The target is PTS glucose transporter subunit IIA from Bacillales: MFGFFKHKEKEVKKDVTEPSGATGLLPLNSQDFVMPIEGDIIPITEVEDPVFSEKMMGDGFAIVPTKGLVVSPVDGVIMNVFPTKHAIGIKSKQGHEILIHVGLETVNLKGEGFTALVKEGDQVSKGTELLTFDLDYIKKSASSTVTPVIFTNAANVTVKKQGAVKQGDNGIVSVQ

The starting binder is a nanobody, numbered sequentially along its chain: EVQLVESGGGLVQAGGSLRLSCVASGITLNMYLLAWYRQPPGNERDWVATITRIGTKYADSVKGRFTVSRDNAKNTLYLQMNSLEPEDTATYYCWDFLNNIWGQGTLVTVSS

In silico complex, binder last:
Amino acid sequence: MFGFFKHKEKEVKKDVTEPSGATGLLPLNSQDFVMPIEGDIIPITEVEDPVFSEKMMGDGFAIVPTKGLVVSPVDGVIMNVFPTKHAIGIKSKQGHEILIHVGLETVNLKGEGFTALVKEGDQVSKGTELLTFDLDYIKKSASSTVTPVIFTNAANVTVKKQGAVKQGDNGIVSVQ
Amino acid sequence: EVQLVESGGGLVQAGGSLRLSCVASGITLNMYLLAWYRQPPGNERDWVATITRIGTKYADSVKGRFTVSRDNAKNTLYLQMNSLEPEDTATYYCWDFLNNIWGQGTLVTVSS
Repeated sequence: MFGFFKHKEKEVKKDVTEPSGATGLLPLNSQDFVMPIEGDIIPITEVEDPVFSEKMMGDGFAIVPTKGLVVSPVDGVIMNVFPTKHAIGIKSKQGHEILIHVGLETVNLKGEGFTALVKEGDQVSKGTELLTFDLDYIKKSASSTVTPVIFTNAANVTVKKQGAVKQGDNGIVSVQ
Repeated sequence: EVQLVESGGGLVQAGGSLRLSCVASGITLNMYLLAWYRQPPGNERDWVATITRIGTKYADSVKGRFTVSRDNAKNTLYLQMNSLEPEDTATYYCWDFLNNIWGQGTLVTVSS
């Protein structure tokens, strides 16, 4: 087994050192990403919406929230805050673009139950509060509270843990 | 106000081509997920094509004949339709998934 992969080890290292099509993107180490919402991590493939579960917008994970607060998972800049405030886009210092989409079909709530604490162009650090949401209202009014976290320009996302996390936990998510 | 407006539909003979446009106003197309759908007369609305930041996907019935693209400077989504068949006759709609906004549609009629 190891003998078969030995002749590829140096070639793989060479291939990995140059990002394909993402010039200037540095890796997002697991210490550079903190959990943006308190809740339970589930695989993105378990989200009950094919747009997310089939990774049509990119790789990622989802959180079943237990708290109605979103913080920035990275140091970076707010790319956009959707008019209905159900989703927010963030660009990290490393250049990774992250979409946090609170709940499923929550655009149809037309902003009810959401409060944005930041605006497009704001500089943010890990842990900066971004938006609040009324978790009980979303449970009653939308199809799901499950919250996809999508890396919309990343090739591979590694998630080292499933289940319960606290907001601000690191060492769990990395992006190559 | 935020809206999507399709244009470029019309009457075309089989084997012909059309390019549809979908222009956004009141919002910048962020290109997270945009799609084309079509509704043939008397039928349900069918998915045609999707474009995201990472790629495109097509319904089997249009693969190889239709191409979705975008022009960020013009805030416009396109659908290039080649080798048109009478079965492509439909009202074509564009859709922005994250904003859940549909256009009003543009009619394409493909004659024999």

All structures and binding effects described here are computed, not measured.

Trial 1. True or false: T52S with N100H strengthens predicted binding to the target.

Result: False; predicted binding gets weaker. In CDR2, S52 keeps threonine's hydrogen bond to the backbone of target M56. In CDR3, H100 still lies against target V107 and bonds to N108. The pose shifts, but these preserved contacts do not explain the loss.

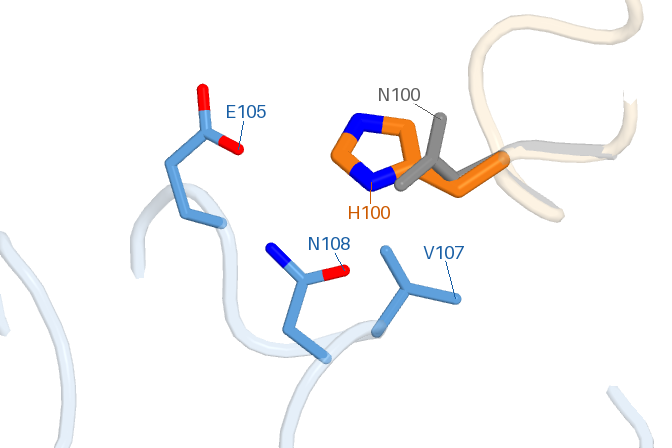
N100H near target E105, V107 and N108, with the old side chain gray, the new one orange and target residues blue. Dashes in these pictures mark polar contacts in a single prediction; the text counts only contacts that most of the models share.

Trial 2. Might the variant with R53K and F97L be expected to bind more poorly?

Result: No; binding should be similar. Lysine preserves the salt bridge from CDR2 to target E97. In CDR3, F97 covered target V51, F52 and M57, whereas the smaller leucine reaches only V51, and the shifted binder loses T50's contact with target M56. Why this costs so little is unclear. The starting sequence remains the working design.

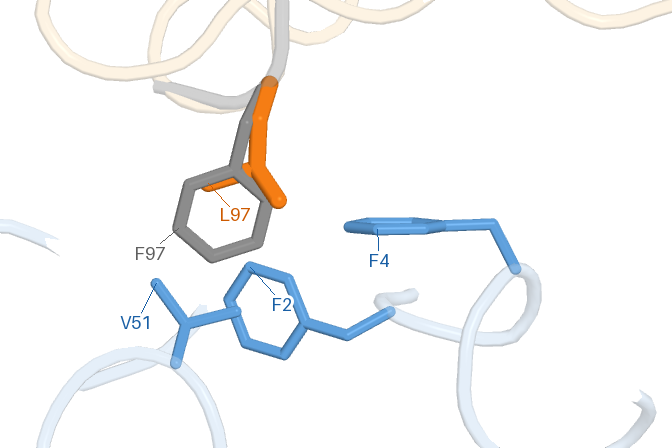
F97L beside target F2, F4 and V51.

Trial 3. Do I54E, F97H and L98M weaken the modelled interaction?

Result: Yes, they are predicted to weaken it. Binder E54 gains contact with target K55, but H97 keeps only V51 of its hydrophobic partners. M98 retains target F82 and the backbone bond to H86, trading L99 for F52 and M57. As the pose shifts, binder Y32 leaves target L99 and T152. Polar histidine may suit its greasy patch poorly, though the replacements cannot be judged separately.

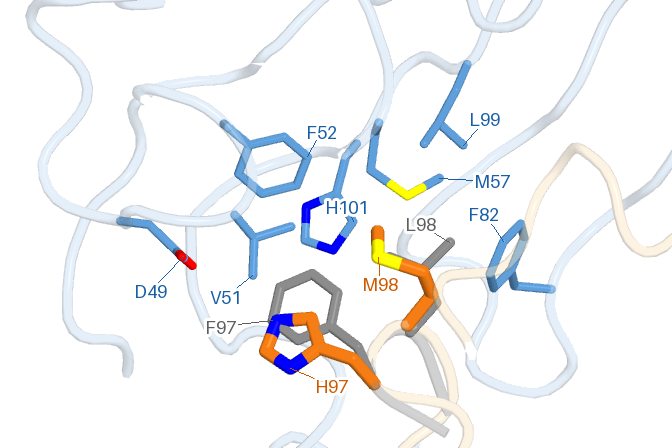
L98M and F97H among target V51, F52, M57, F82 and L99.

Trial 4. True or false: L33A with R53L improves predicted binding.

Result: False; the computed binding is weaker. L33 in CDR1 touched target V51, M56 and M57, while alanine reaches only M57. Leucine at binder position 53 rests on target T152 but cannot form the salt bridge to E97. Either loss could matter, and neighbors' new contacts with the two methionines apparently do not compensate.

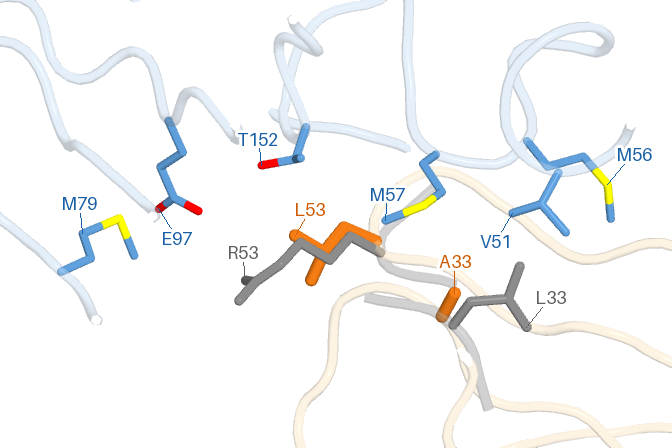
L33A and R53L with target V51, M56, M57, E97 and T152.

Trial 5. Might the variant with R53Q, F97Y and L98M be expected to bind more poorly?

Result: No; it should bind better. Binder Q53 exchanges the salt bridge for hydrogen bonds to target E97 and T152. Y97 keeps the ring against target V51, F52 and M57, and its hydroxyl adds a bond to D49. Flexible M98 retains leucine's contacts and also reaches target M57 and H101. Each adds partners, so any could contribute. All three enter the working design.

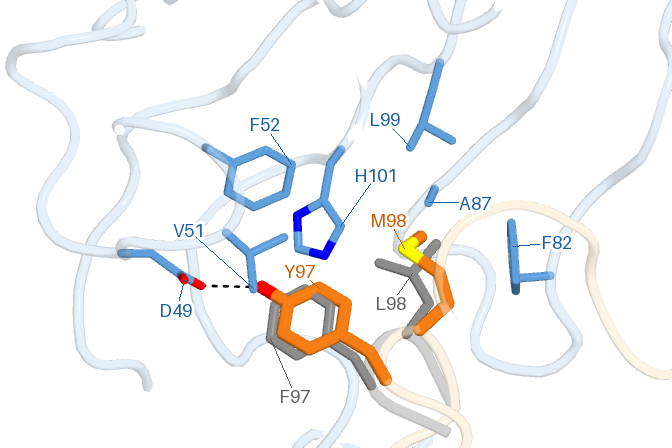
L98M and F97Y near target D49, V51, F52, F82, L99 and H101.

Trial 6. Do I54V and M98E weaken the modelled interaction?

Result: Yes, the prediction is much weaker. Binder M98 sat among target M57, F82, L99 and H101. Glutamate instead bonds to H86 and H101 and touches V107, in a different pose that brings binder V54 against target M79, G89 and T152. A charge in methionine's largely hydrophobic site is the likelier cause.

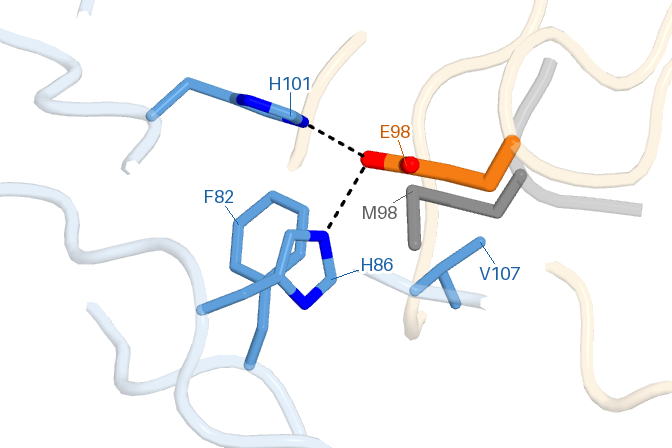
M98E with target F82, H86, H101 and V107.

Trial 7. True or false: G55I with Y97K strengthens predicted binding.

Result: False; weaker binding is predicted. Binder I55 adds contact with target M56, but K97 touches only V51, giving up F52, M57 and the bond to D49. Although positive, lysine forms no salt bridge with that aspartate. The pose shifts and binder Y32 loses target L99 and T152, suggesting that the Y97 ring helps seat the other loops.

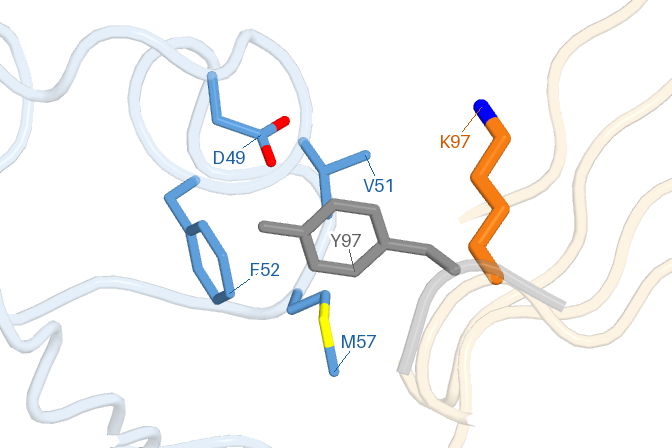
Y97K beside target D49, V51, F52 and M57.

Trial 8. Might the variant with L33T and Y58I be expected to bind more poorly?

Result: Yes, far poorer binding is expected. Short, polar T33 only grazes target V51 and M57, where leucine fitted closely. The binder shifts, and its Y32 loses the bond to target N80 along with L99 and T152. Binder position 58 has no lasting target contact either way, which points toward L33T, although Y58I could disturb CDR2 indirectly.

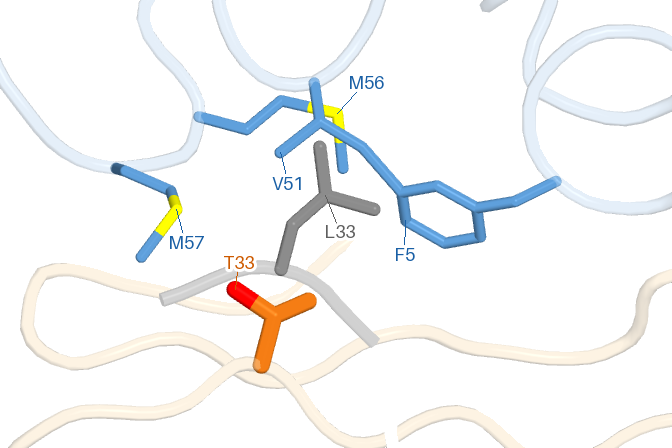
L33T near target V51, M56 and M57.

Trial 9. Do Q53L and Y97H weaken the modelled interaction?

Result: Yes, they are predicted to weaken it greatly. Binder L53 still touches target T152 but cannot hydrogen-bond to it or to E97. H97 keeps target V51 and F52 while losing M57 and the bond to D49. Removing polar anchors from two loops at once plausibly explains the shifted pose and the large drop.

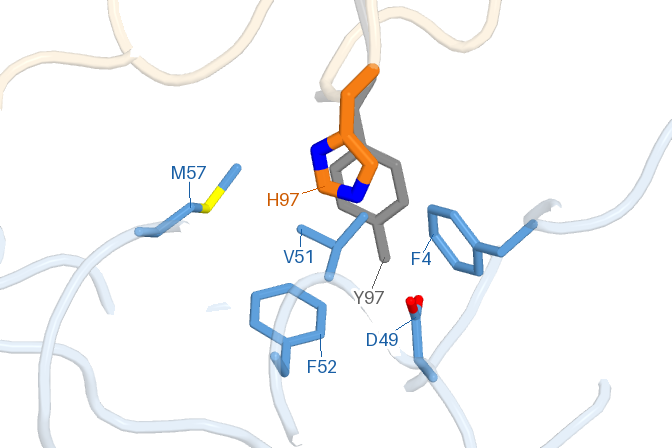
Y97H with target D49, V51, F52 and M57.

Trial 10. True or false: I27H, Y32S and Y97I together improve predicted binding.

Result: False; modelled binding weakens. Binder H27 touches target P83 as isoleucine did. Serine, however, is too small to replace Y32, which bonded to target N80 and lay across F82, L99 and T152. I97 leaves tyrosine's site for target F4. Binder M31 moves onto target L99, but probably cannot make up for two missing rings.

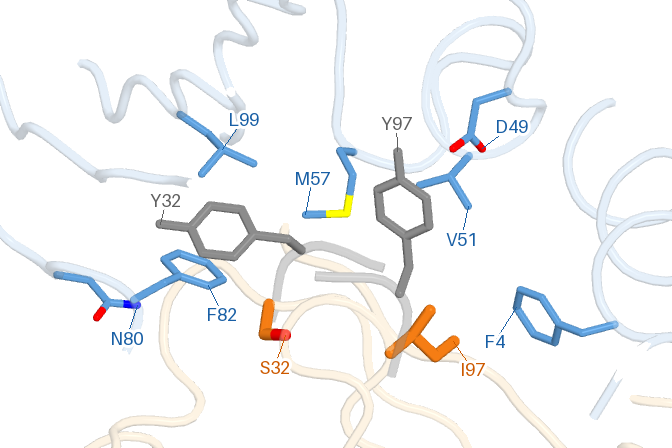
Y32S and Y97I with target F4, D49, V51, N80, F82 and L99.

Trial 11. Might the variant with L33V and Q53V be expected to bind more poorly?

Result: Yes, poorer binding is expected. Both binder valines touch only target M57, so position 33 loses V51 and M56, and position 53 loses its bonds to E97 and T152. Valine seems to lack the reach for one job and the polarity for the other. The shifted pose gains a salt bridge from binder K57 to target E54, evidently not enough.

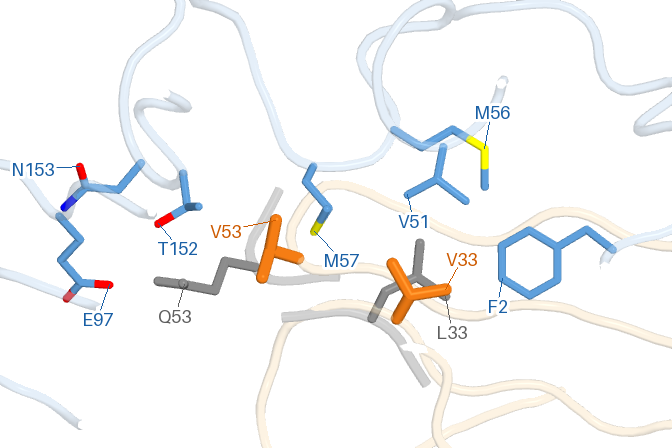
Q53V and L33V near target V51, M56, M57, E97 and T152.

Trial 12. Do T56N and N100D weaken the modelled interaction?

Result: No, the predicted interaction is essentially unaffected. Binder position 56 in CDR2 hardly meets the target with either side chain. D100 gives up asparagine's hydrogen bond to target N108 and only brushes that helix, suggesting the bond contributes little. Neither replacement is kept.

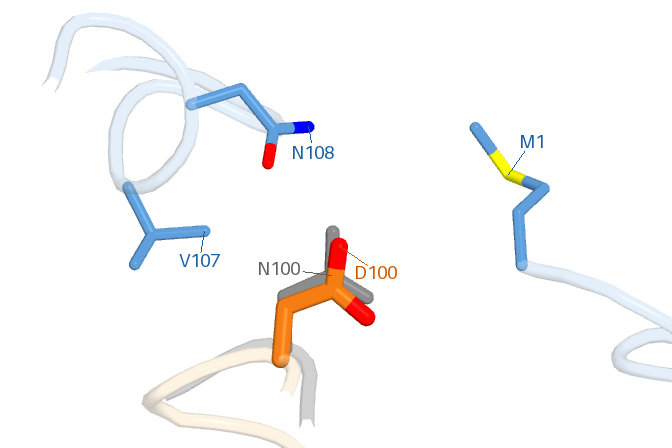
N100D beside target V107 and N108.

Trial 13. True or false: Y32L, T52I and G55L together strengthen predicted binding.

Result: False; predicted binding is far weaker, and no reliable pose emerges, so the new contacts are unknown. Leucine lacks the hydroxyl of binder Y32, which bonded to target N80, and isoleucine lacks that of T52, which bonded to the M56 backbone. Replacing G55 may also restrict the turn of CDR2. Any of these could be responsible.

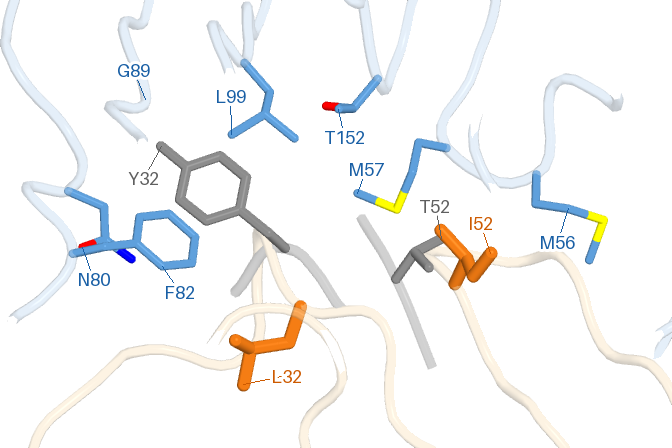
Y32L and T52I with target M56, M57, N80, F82 and L99.

Trial 14. Might the variant with M31P and T50Y be expected to bind more poorly?

Result: No; it should bind better. Proline in CDR1 gives up methionine's contact with target M79. Y50 in CDR2 meets target M56 as threonine did, while binder L33 loses that residue. The contacts alone do not explain the gain, though proline may stiffen its loop and tyrosine may cover M56 more broadly. Both join the working design.

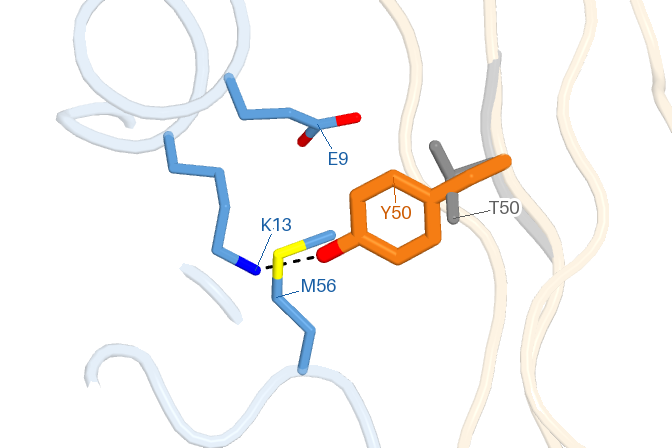
T50Y near target E9, K13 and M56.

Trial 15. Do Y50T and Q53R weaken the modelled interaction?

Result: Yes, they are predicted to weaken it. Both restore starting residues. Binder T50 still touches target M56, and R53 regains the salt bridge to E97 but lacks glutamine's bond to T152. The pose shifts, parting framework Y37 from target F4. This supports Y50, Q53 or both, without telling them apart.

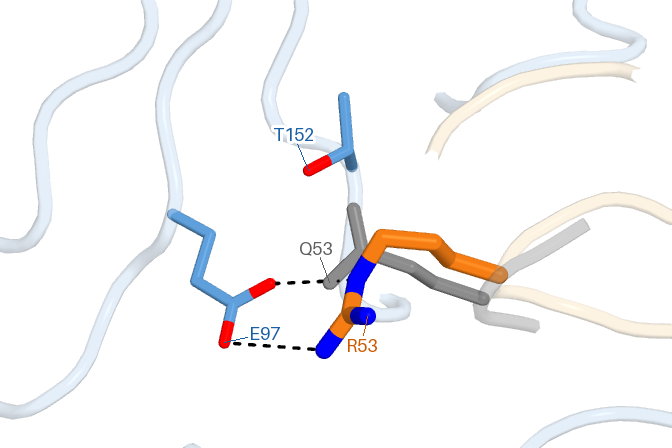
Q53R beside target E97 and T152.

Trial 16. True or false: T52M with A59W improves predicted binding.

Result: False; computed binding is essentially unchanged. Binder M52 rests against target M56 but loses threonine's bond to its backbone and the contact with M57. W59 reaches target H7, where alanine touched nothing, and framework D46 and W47 also meet H7. Gains and losses may cancel, or both may be minor. The working design stays as it is.

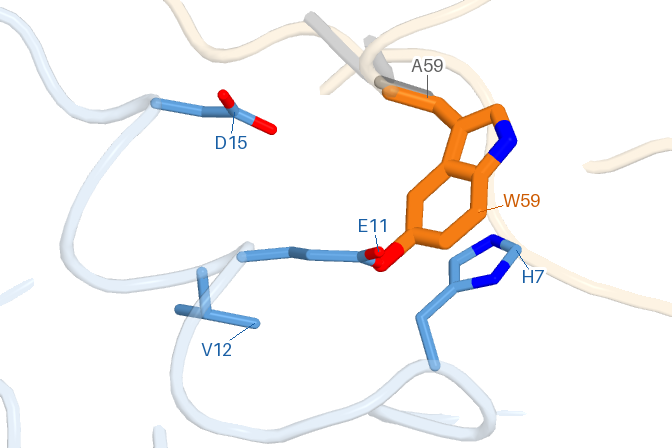
A59W near target H7, E11, V12 and D15.

Trial 17. Might the variant with N30H, Y50N and A59V be expected to bind more poorly?

Result: Yes, poorer binding is expected. Binder position 30 in CDR1 moves from target F82 to N80, N50 scarcely reaches M56, and V59 makes no lasting contact. Framework Y37 again loses target F4 in a shifted pose. Both trials that remove Y50 fare worse, consistent with a useful ring there, though neither isolates it.

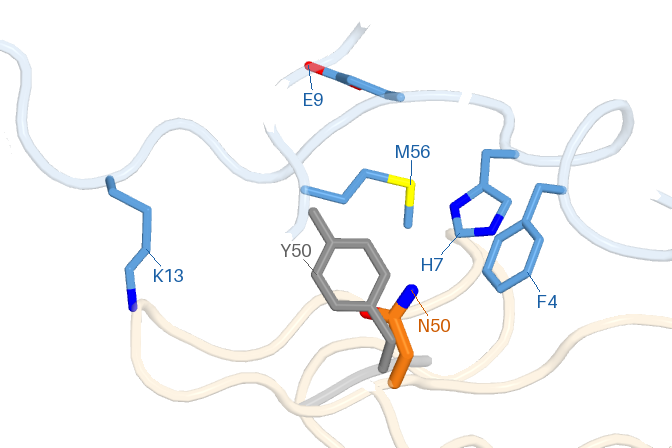
Y50N with target F4, K13 and M56.

Trial 18. Do K57Q, M98H and N100R weaken the modelled interaction?

Result: Yes, the prediction is much weaker. Binder position 57 had little contact to lose. H98 still touches target F82 and L99, but loses H101 and the backbone bond to H86. R100 trades the bond to target N108 for a salt bridge with E105, and binder Y97 slips off target F52. Histidine may fit methionine's site badly, or arginine may pull CDR3 out of place.

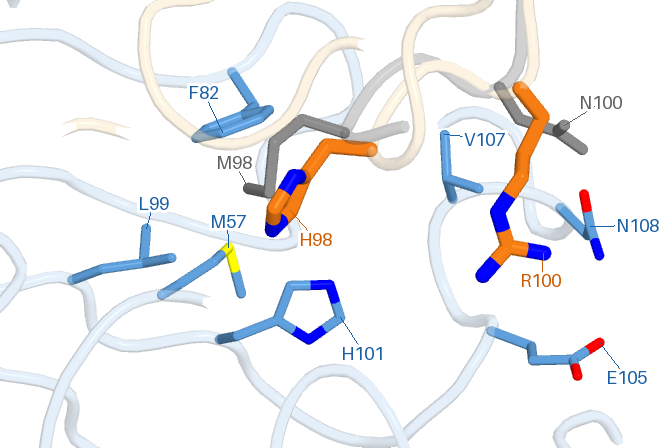
M98H and N100R among target F82, L99, H101, E105 and N108.

The best design comes from trial 14, carries M31P, T50Y, R53Q, F97Y and L98M, and is predicted to bind far better than the start, with a confidently modelled interface: EVQLVESGGGLVQAGGSLRLSCVASGITLNPYLLAWYRQPPGNERDWVAYITQIGTKYADSVKGRFTVSRDNAKNTLYLQMNSLEPEDTATYYCWDYMNNIWGQGTLVTVSS

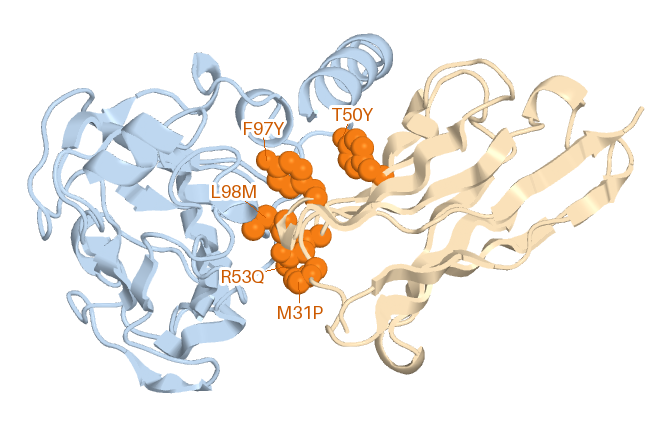
The final complex, with the target pale blue, the binder pale orange and side chains changed from the start as orange spheres.

For this target, the predictions favor hydrophobic coverage edged by well-placed hydrogen bonds. One patch, target V51, F52, M56 and M57, is best served by binder L33, Y50 and Y97, the last also bonding to target D49. The other, around target F82 and L99, suits Y32 bonded to target N80, and a flexible, nonpolar M98 whose backbone bonds to target H86. Binder position 53 favors a long polar side chain, with glutamine linking target E97 and T152. P31 belongs to the best combination, while the bonds from T52 and N100 appear more negotiable. Most of these preferences are inferred from replacements made together.

The predictions argue against shrinking binder positions 32, 33 or 50, putting leucine or valine at 53, and placing histidine or a charge at 97 or 98. A new salt bridge elsewhere is not expected to repay the loss of these central contacts.